# Mutations at the interface of a minibinder with a thioredoxin-like protein

A tryptophan on a target helix marks the site considered here, with acidic side chains nearby and a lysine on a neighbouring stretch of chain. The target is a thioredoxin-like fold domain-containing protein from Luminiphilus syltensis, and a 93-residue minibinder meets it mainly through three strands. All structures and changes in binding are computed from predicted interfaces rather than measured.

Target sequence: MAIDAHSSEAQLLLVFSEQCGACQKFESEVGPIYGKTALAEAMPLTKITIEEWREGHHNLPYEELGPVFGTPTFIQIIDGKEVDRITGYTNDELFWLGVARMENRLGHSP

Starting binder sequence: DEDDVDVDEIVEIAARKIRRARRARRARRGAVAVLRKRVLIRKGNQLIVVELELDDDDDDDEGRIVSLRGYAASDKGDRIADRVVRRLKRRLQ

Structure prediction before any mutation:
């Protein structure tokens, strides 16, 4: 029987800070949209503060993820491994271009 | 009103971008069951995100649109996006 072995467990991890202006800009420009999209069904957005990231006390497989030096950082995680990232947030158009690149991996994941 | 003019302009831009996205999909080789694409339309302060899903049927040159949705970051933008999508569905049938 064909099963969804090719349907990877994917998420988009946002490492953020509440005092970060670029993070606030992302929340105002993209936050109201992302969760409504079909992309978000395939690649749900999960948020973690930079402080929680540094503490390492979460269920995320941090051992397979690269270091985070600033906020916001968006990490694409497929089957527990980082496969792509977007560092920083300039504007909504550039963000949507970056996640389009990430979405292409969802269609070709083994 | 002004919203009607914005909708007309956004529909024209969106239709052109969607046709381009459909052609780009057709040019690819290899099996892809469903492909998600987003086209972005900036009009003043409004960014309208139109999300489409394309299905590849071997008989179809440009891929069939199986879903078309529109989003914006504000209530006014959402109303515009809904009107844009309704017109696009009729136009791209």
């Amino acid at each position: 029987m064909a099963i969804d072995a090719h349907s990877s467990e994917a998420q988009l991890l946002l490492v953020f800070s509440e005092q970060c202006g670029a993070c606030q800009k992302f929340e105002s420009e993209v936050g109201p949209i992302y969760g409504k999209t079909a992309l978000a069904e395939a690649m749900p957005l999960t948020k973690i503060t930079i402080e929680e990231w540094r503490e390492g006390h979460h269920n995320l497989p941090y051992e397979e993820l690269g270091p985070v030096f600033g906020t916001p950082t968006f990490i694409q995680i497929i089957d527990g491994k980082e496969v792509d990232r977007i560092t920083g947030y300039t504007n909504d158009e550039l963000f949507w271009l970056g996640v389009a690149r990430m979405e292409n991996r969802l269609g070709h994941s083994p | 009103d002004e919203d009607d003019v914005d909708v007309d302009e956004i529909v024209e831009i969106a239709a052109r971008k969607i046709r381009r996205a459909r052609r780009a999909r057709r040019a690819r080789r290899g099996a892809v069951a469903v492909l998600r694409k987003r086209v972005l339309i900036r009009k003043g302060n409004q960014l309208i995100v139109v999300e489409l899903e394309l299905d590849d049927d071997d008989d179809d040159d440009e891929g069939r649109i199986v879903s078309l949705r529109g989003y914006a970051a504000s209530d006014k933008g959402d109303r515009i996006a809904d009107r844009v999508v309704r017109r696009l569905k009729r136009r791209l049938q």

Mutated positions always belong to the binder. Each mutant is compared with the parent sequence, the best design so far, and its mutations are carried forward only where stated.

(1) R36K/L47A/V49L/R69G alters Leu47, which lies against target Asp92 and Glu93, Val49 on target Trp96, the peripheral Arg36 and the unengaged Arg69. It is predicted to destabilize the complex greatly. Leu49 adds target Ile33, but Ala47 only grazes the surface and binder Arg42 loses its salt bridge to target Glu93, suggesting a weaker hold on the acidic patch.

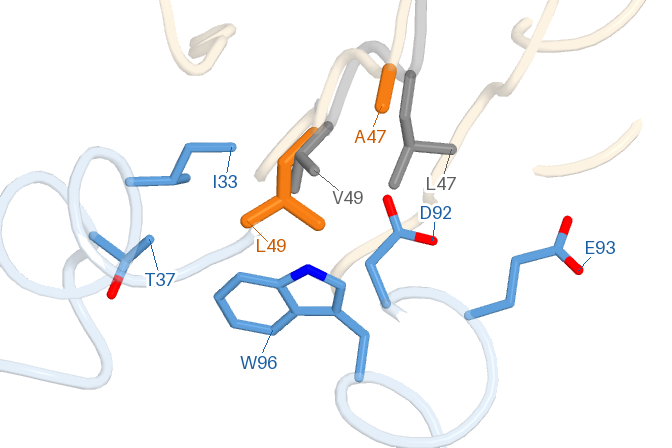
V49L and L47A are shown near target Ile33, Asp92 and Trp96, with old side chains gray, new ones orange and target residues blue. Each close-up shows one of several predicted models, with close polar atoms joined by dashes; the text counts only contacts that most of the models share.

(2) R28A/R36M/V49L replaces two arginines with little or no target contact, along with the valine on target Trp96. Affinity is expected to fall sharply. Leu49 again reaches target Ile33, but the binder shifts, its Leu40 leaving target Trp96 and its Arg42 leaving target Glu93. These losses may outweigh the added packing.

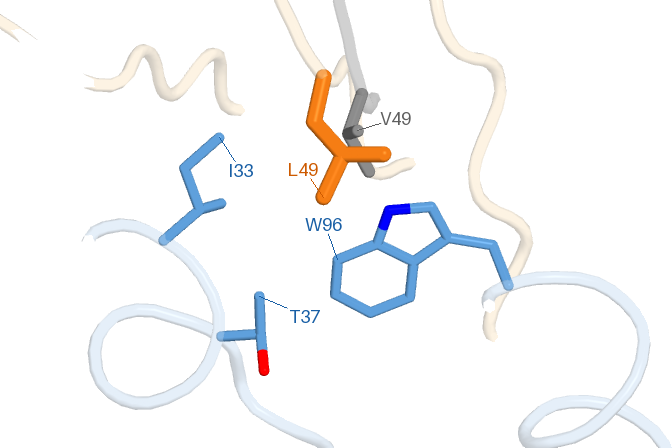
V49L is shown beside target Ile33, Thr37 and Trp96.

(3) R36Q/E51N/R69Q changes two outlying arginines and Glu51, which hydrogen-bonds to the backbone of target Ala38 and Leu39. By the model, this mutant is far less likely to bind. No reliable structure emerges, but asparagine, shorter and uncharged, probably cannot replace a carboxylate facing backbone amides.

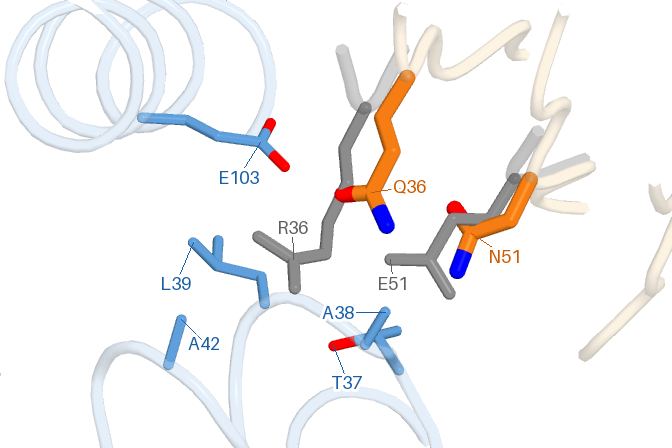
E51N and R36Q appear with target Ala38, Leu39 and Glu103.

(4) R36Y/L40Y/A73W/D78T affects the peripheral Arg36, Leu40 on target Glu93 and Trp96, Ala73 on target Glu29 and Ile33, and Asp78, which pairs with target Lys36. It is predicted to be severely damaging. The binder cannot be placed with confidence, so crowding by the new rings and loss of the salt bridge are only possible explanations.

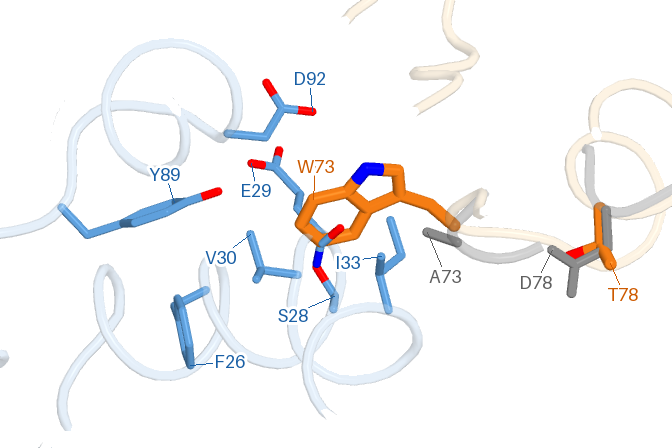
A73W and D78T are overlaid on the parent pose near target Glu29 and Ile33.

(5) R36H/L47V/V49L/S74T changes the lightly engaged Arg36, Leu47 on target Asp92 and Glu93, Val49 on target Trp96, and Ser74, which has no steady partner. It is expected to enhance affinity and becomes the parent sequence. In a shifted pose, His36 rests on target Ala38, Leu49 spans target Ile33 and Trp96, and the backbone of binder Ala72 bonds to target Lys36. The first two mutants also carry Leu49, so the difference may lie partly in binder Arg42 keeping its bridge to target Glu93.

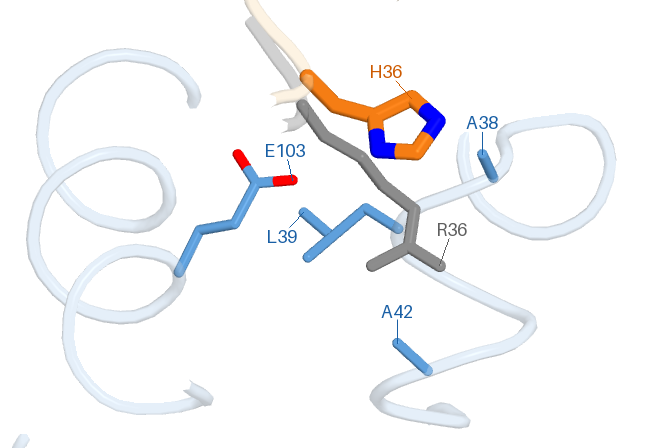
R36H is shown with target Ala38, Leu39 and Glu103.

(6) L49F/A72Q/A73G enlarges the leucine on target Ile33 and Trp96 and replaces the loop alanines that meet target Lys36 and Pro32. Binding is predicted to diminish greatly, and the arrangement of the complex is uncertain. Phenylalanine may be too bulky here, while glycine may loosen the loop.

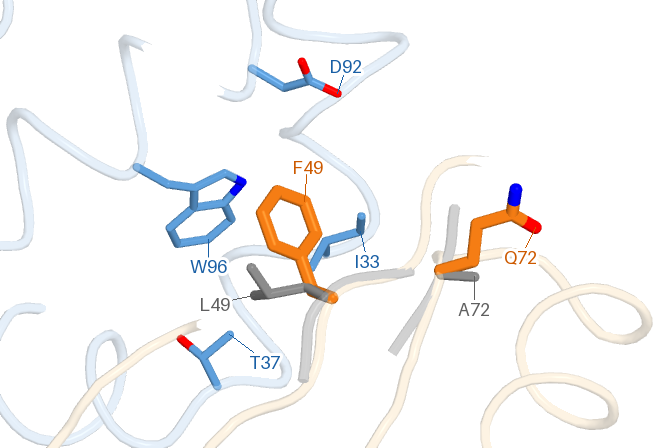
L49F and A72Q are overlaid on the parent pose near target Ile33, Thr37 and Trp96.

(7) V34R/R38F/K43Y alters two positions without steady contacts and Arg38, which lies on target Leu39 and Trp96 and forms a salt bridge with target Glu103. The mutant is predicted to stabilize the complex and is adopted as the parent sequence. Phe38 gives up the bridge but covers target Leu39, Trp96 and Ala100. Binder His36 now meets target Glu103 and bonds through its backbone to target Asn104, which Arg34 also brushes. An aromatic ring plausibly suits this nonpolar patch better than a charged group, although its contribution is not isolated.

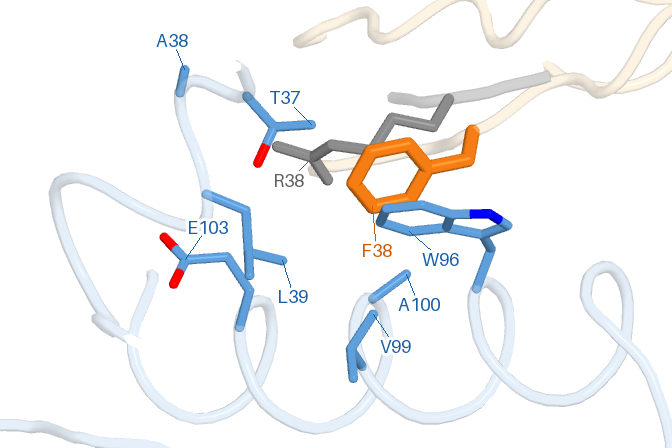
R38F is shown among target Leu39, Trp96, Ala100 and Glu103.

(8) H36R/F38Q/L40K/V47L replaces His36 on target Leu39 and Glu103, Phe38 and Leu40 around target Trp96, and Val47 near target Asp92. A large reduction in affinity is expected. No dependable geometry is obtained, but polar side chains at 38 and 40 would presumably strip the tryptophan of nonpolar cover.

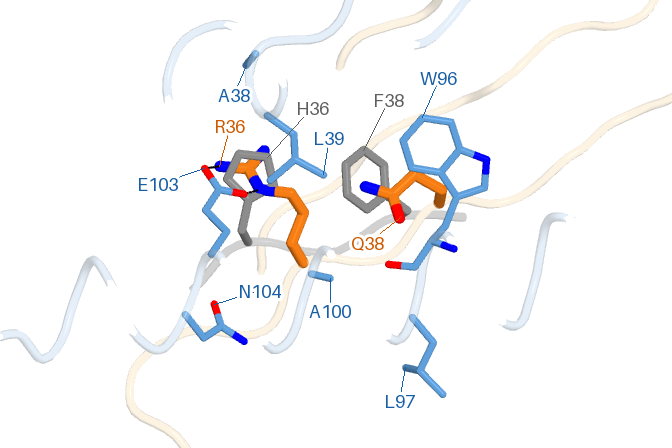
H36R and F38Q appear with target Leu39, Trp96 and Glu103.

(9) L35F/L49F/E51A involves Leu35, which grazes target Asn104, Leu49 on target Ile33 and Trp96, and the backbone-binding Glu51. The model finds binding much less likely and settles on no clear pose. Alanine cannot make the glutamate's hydrogen bonds, and Phe49 may again fit poorly.

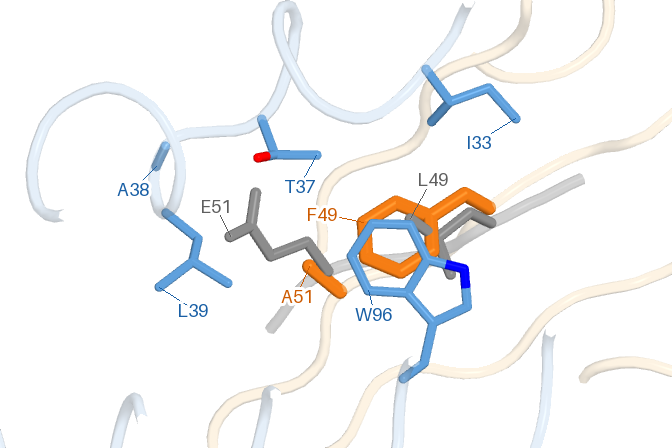
L49F and E51A are shown with target Ile33, Ala38, Leu39 and Trp96.

(10) A31L/H36Y/E51M/Y71W changes Ala31 near target His108, His36 on target Leu39 and Glu103, and Glu51 and Tyr71, both bonded to the backbone of target Ala38. It is predicted to diminish binding. Trp71 bonds to the backbone of target Lys36 instead, Met51 scarcely reaches the target, and neither Tyr36 nor binder Phe38 covers target Leu39. Loss of the glutamate's hydrogen bonds is a likely contributor.

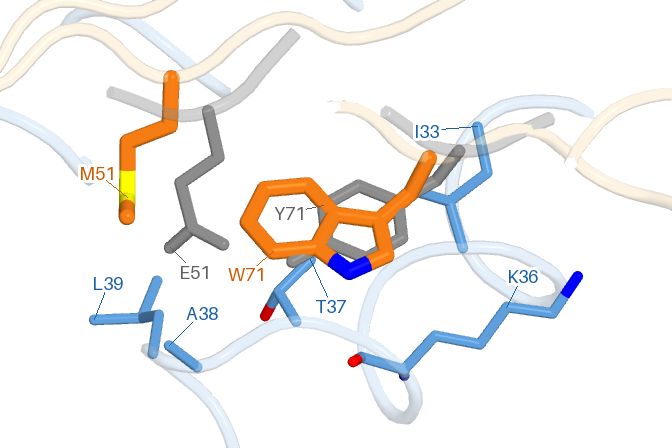
Y71W and E51M are shown along target Lys36, Thr37 and Ala38.

(11) R34L/H36Y/E51V replaces Arg34 and His36, both by target Asn104, and Glu51 at target Ala38 and Leu39. Strong destabilization is predicted, with no trustworthy placement of the binder. Valine has no side-chain hydrogen-bond acceptor, which again points to position 51.

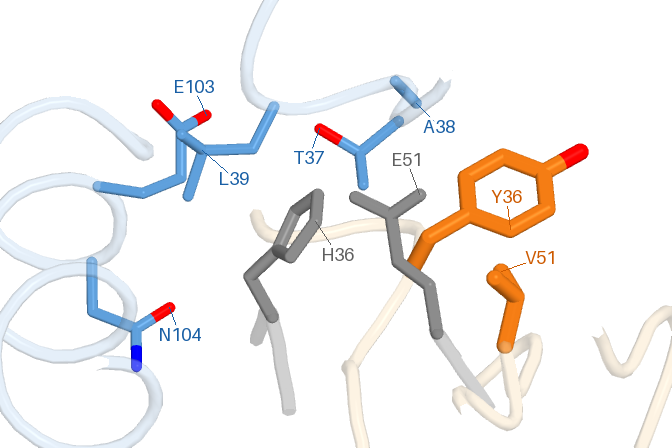
H36Y and E51V are overlaid on the parent pose near target Ala38, Leu39 and Glu103.

(12) F38M/R42H/D78W alters Phe38 on the nonpolar patch, Arg42, paired with target Asp92 and Glu93, and Asp78, paired with target Lys36. The combination is predicted to be highly damaging. Its contacts cannot be assigned, but removing the ring and both charged partners probably weakens several parts of the interface at once.

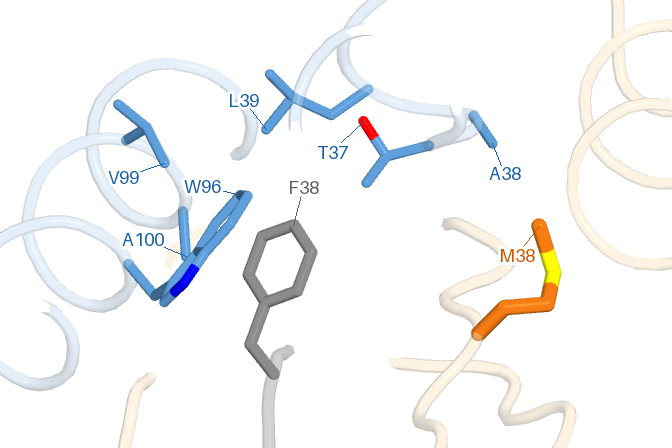
F38M is overlaid on the parent pose beside target Leu39, Trp96 and Ala100.

(13) H36M/L40V/N45T/Q93M changes His36 on target Leu39 and Glu103, Leu40 on target Asp92, Glu93 and Trp96, and two unengaged loop residues. It is predicted to be tolerated, with about the same affinity, and is not carried forward. Met36 makes no lasting contact and Val40 keeps only target Glu93, which gains a salt bridge from binder Lys17. Either that bridge compensates or the lost contacts contribute little.

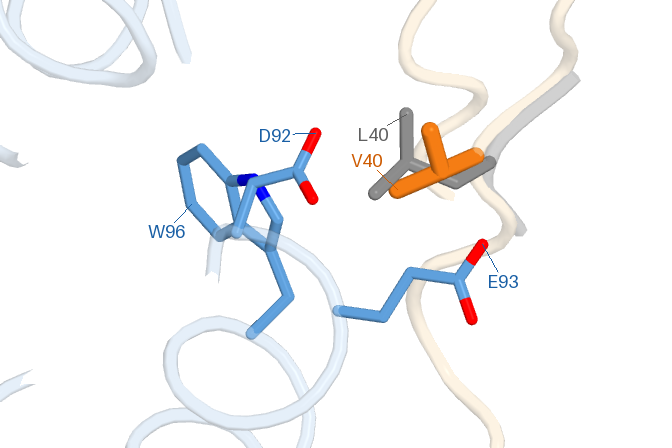
L40V is shown beside target Asp92, Glu93 and Trp96.

(14) A31K/L40K/G44F/L49E replaces both leucines touching target Trp96, plus two loop residues with little or no contact. It is expected to reduce affinity greatly. Lys40 pairs with target Asp92, but Glu49 brings a like charge close to that aspartate, binder Arg42 loses its salt bridges, and binder Phe38 leaves target Ala100. Repulsion and lost nonpolar packing probably outweigh the new pairing.

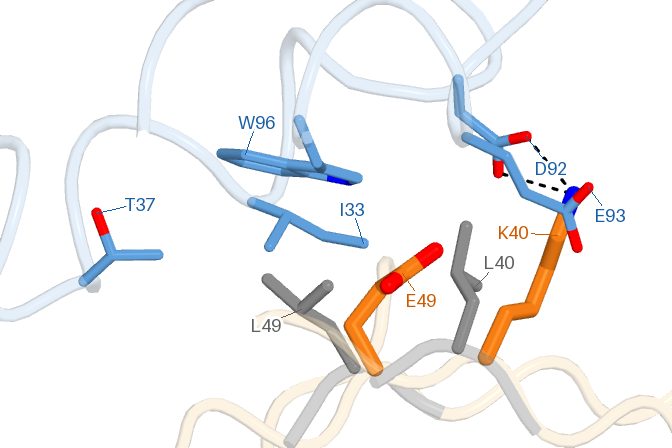
L40K and L49E appear with target Ile33, Asp92, Glu93 and Trp96.

(15) A31V/H36F/E51P/D78N affects the marginal Ala31, His36 on target Glu103, Glu51 at the target backbone, and Asp78 opposite target Lys36. By the model, binding is far less likely, and the pose is unresolved. Proline removes the carboxylate and may distort the second strand, while asparagine cannot sustain a salt bridge.

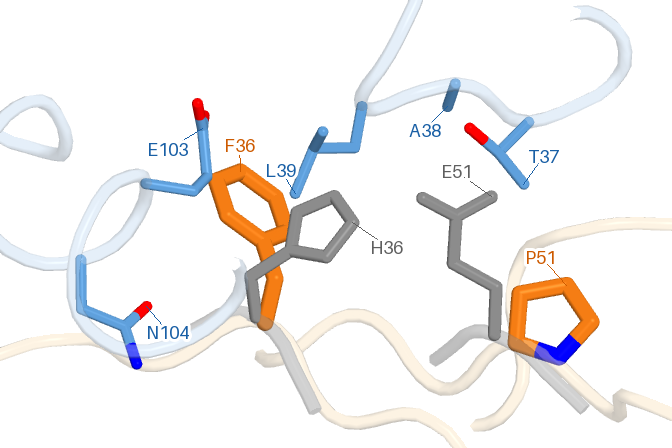
H36F and E51P are overlaid on the parent pose near target Ala38, Leu39 and Glu103.

(16) F38I/R42K/D78G exchanges the ring on target Leu39, Trp96 and Ala100, along with the partners of the target's acidic patch and Lys36. The complex is predicted to be much less stable. The binder docks differently, with Ile38 making backbone hydrogen bonds to target Lys36 and Ala38, Lys42 lying on target Ala100, and Gly78 unengaged. The original residues may together fix the binder's orientation.

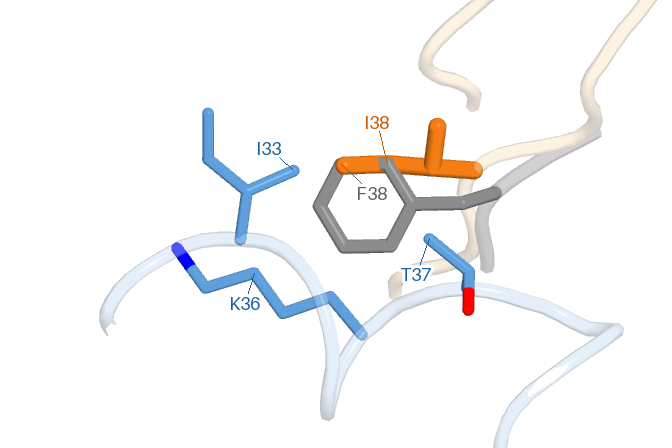
F38I is shown near target Ile33, Lys36 and Thr37, with the parent binder laid onto the new pose.

(17) F38L/L49I/R69S varies Phe38 and Leu49, both on target Trp96, and Arg69, which skims target Ala38. It is expected to reduce affinity. Ile49 preserves the contacts with target Ile33 and Trp96, whereas Leu38 keeps the tryptophan but loses target Leu39 and Ala100. A smaller aliphatic side chain seems to cover this patch less fully than the ring.

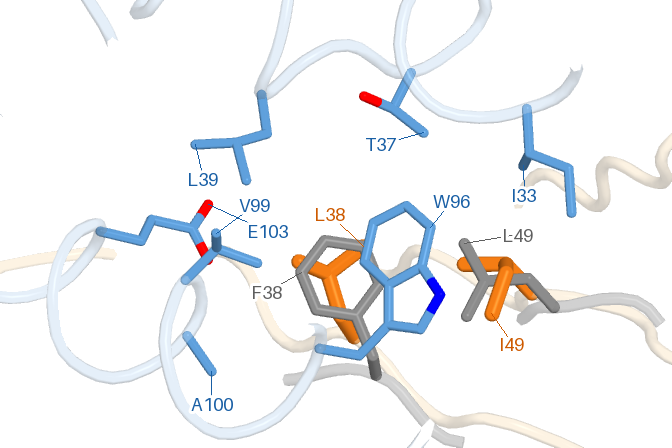
F38L and L49I are shown among target Ile33, Leu39, Trp96 and Ala100.

(18) A31P/H36M/K76A changes Ala31 near target His108, His36 on target Leu39 and Glu103, and the unengaged Lys76. Predicted binding is essentially unchanged, and the parent sequence is retained. None of the new residues contacts the target steadily, but binder Leu35 reaches target Leu97 and binder Lys37 pairs with target Glu103. As in mutant 13, His36 appears replaceable, perhaps because other contacts compensate.

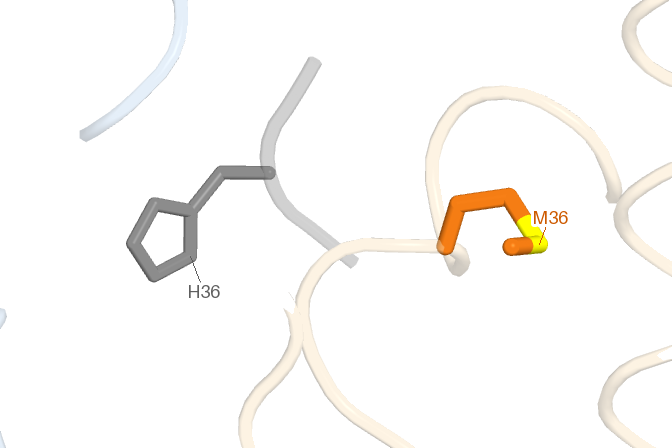
H36M is shown with the parent binder laid onto the new pose and no target residue close enough to draw.

(19) F38I/L40P/V47E replaces Phe38 and Leu40 around target Trp96 and Val47 at the edge of target Asp92. It is predicted to diminish binding sharply. Ile38 misses target Ala100, Glu47 sits near the like-charged aspartate, and binder Arg42 loses target Glu93. Pro40 still touches the tryptophan, but strand distortion may add to the repulsion and reduced packing.

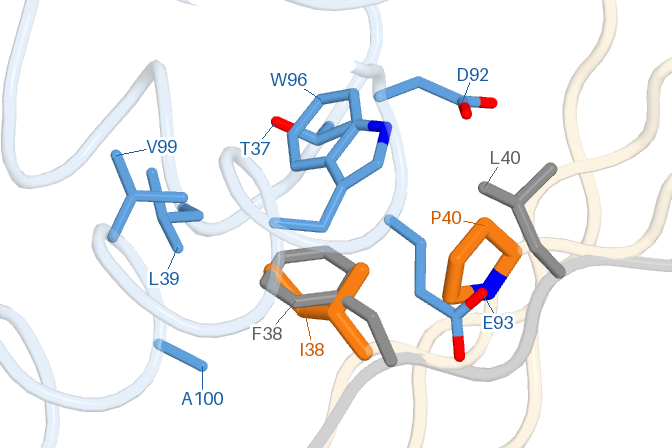
F38I and L40P appear with target Leu39, Glu93, Trp96 and Ala100.

The best design overall is mutant 7, which carries V34R/R36H/R38F/K43Y/L47V/V49L/S74T relative to the start. Its interface is modelled with confidence, and it is predicted to be far more likely to bind than the starting binder.

Final binder sequence: DEDDVDVDEIVEIAARKIRRARRARRARRGAVARLHKFVLIRYGNQVILVELELDDDDDDDEGRIVSLRGYAATDKGDRIADRVVRRLKRRLQ

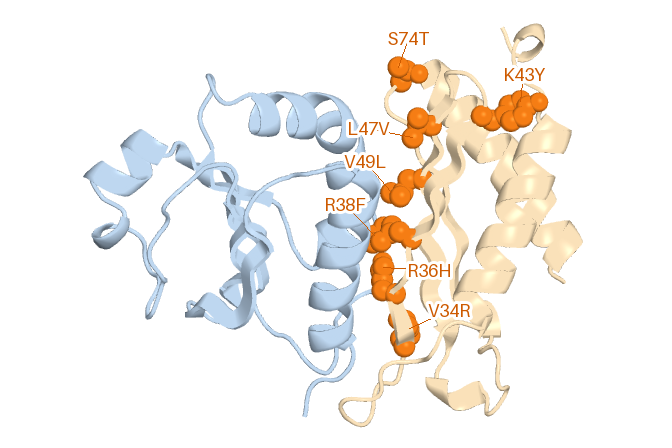
The final complex is shown with the target pale blue, the binder pale orange and the side chains that differ from the start as orange spheres.

The predictions favor a binder that surrounds target Trp96 with nonpolar side chains: phenylalanine at 38, extending to target Leu39 and Ala100; leucine at 49, extending to target Ile33; and leucine, or possibly valine, at 40. Around this core they favor Glu51 bonded to the backbone of target Ala38 and Leu39, Arg42 paired with target Asp92 and Glu93, and Asp78 paired with target Lys36. Binder Tyr71, Ala72 and Ala73 line the target from Pro32 to Ala38, while binder position 36 accepts methionine as well as histidine.

The changes predicted to be unfavorable are a smaller or polar residue at 38, lysine at 40, an aromatic ring at 49, acids at 47 or 49 near target Asp92, proline in the contacting strands, and replacement of binder Arg42, Glu51 or Asp78. Because every mutant combines several mutations, each of these preferences remains an inference.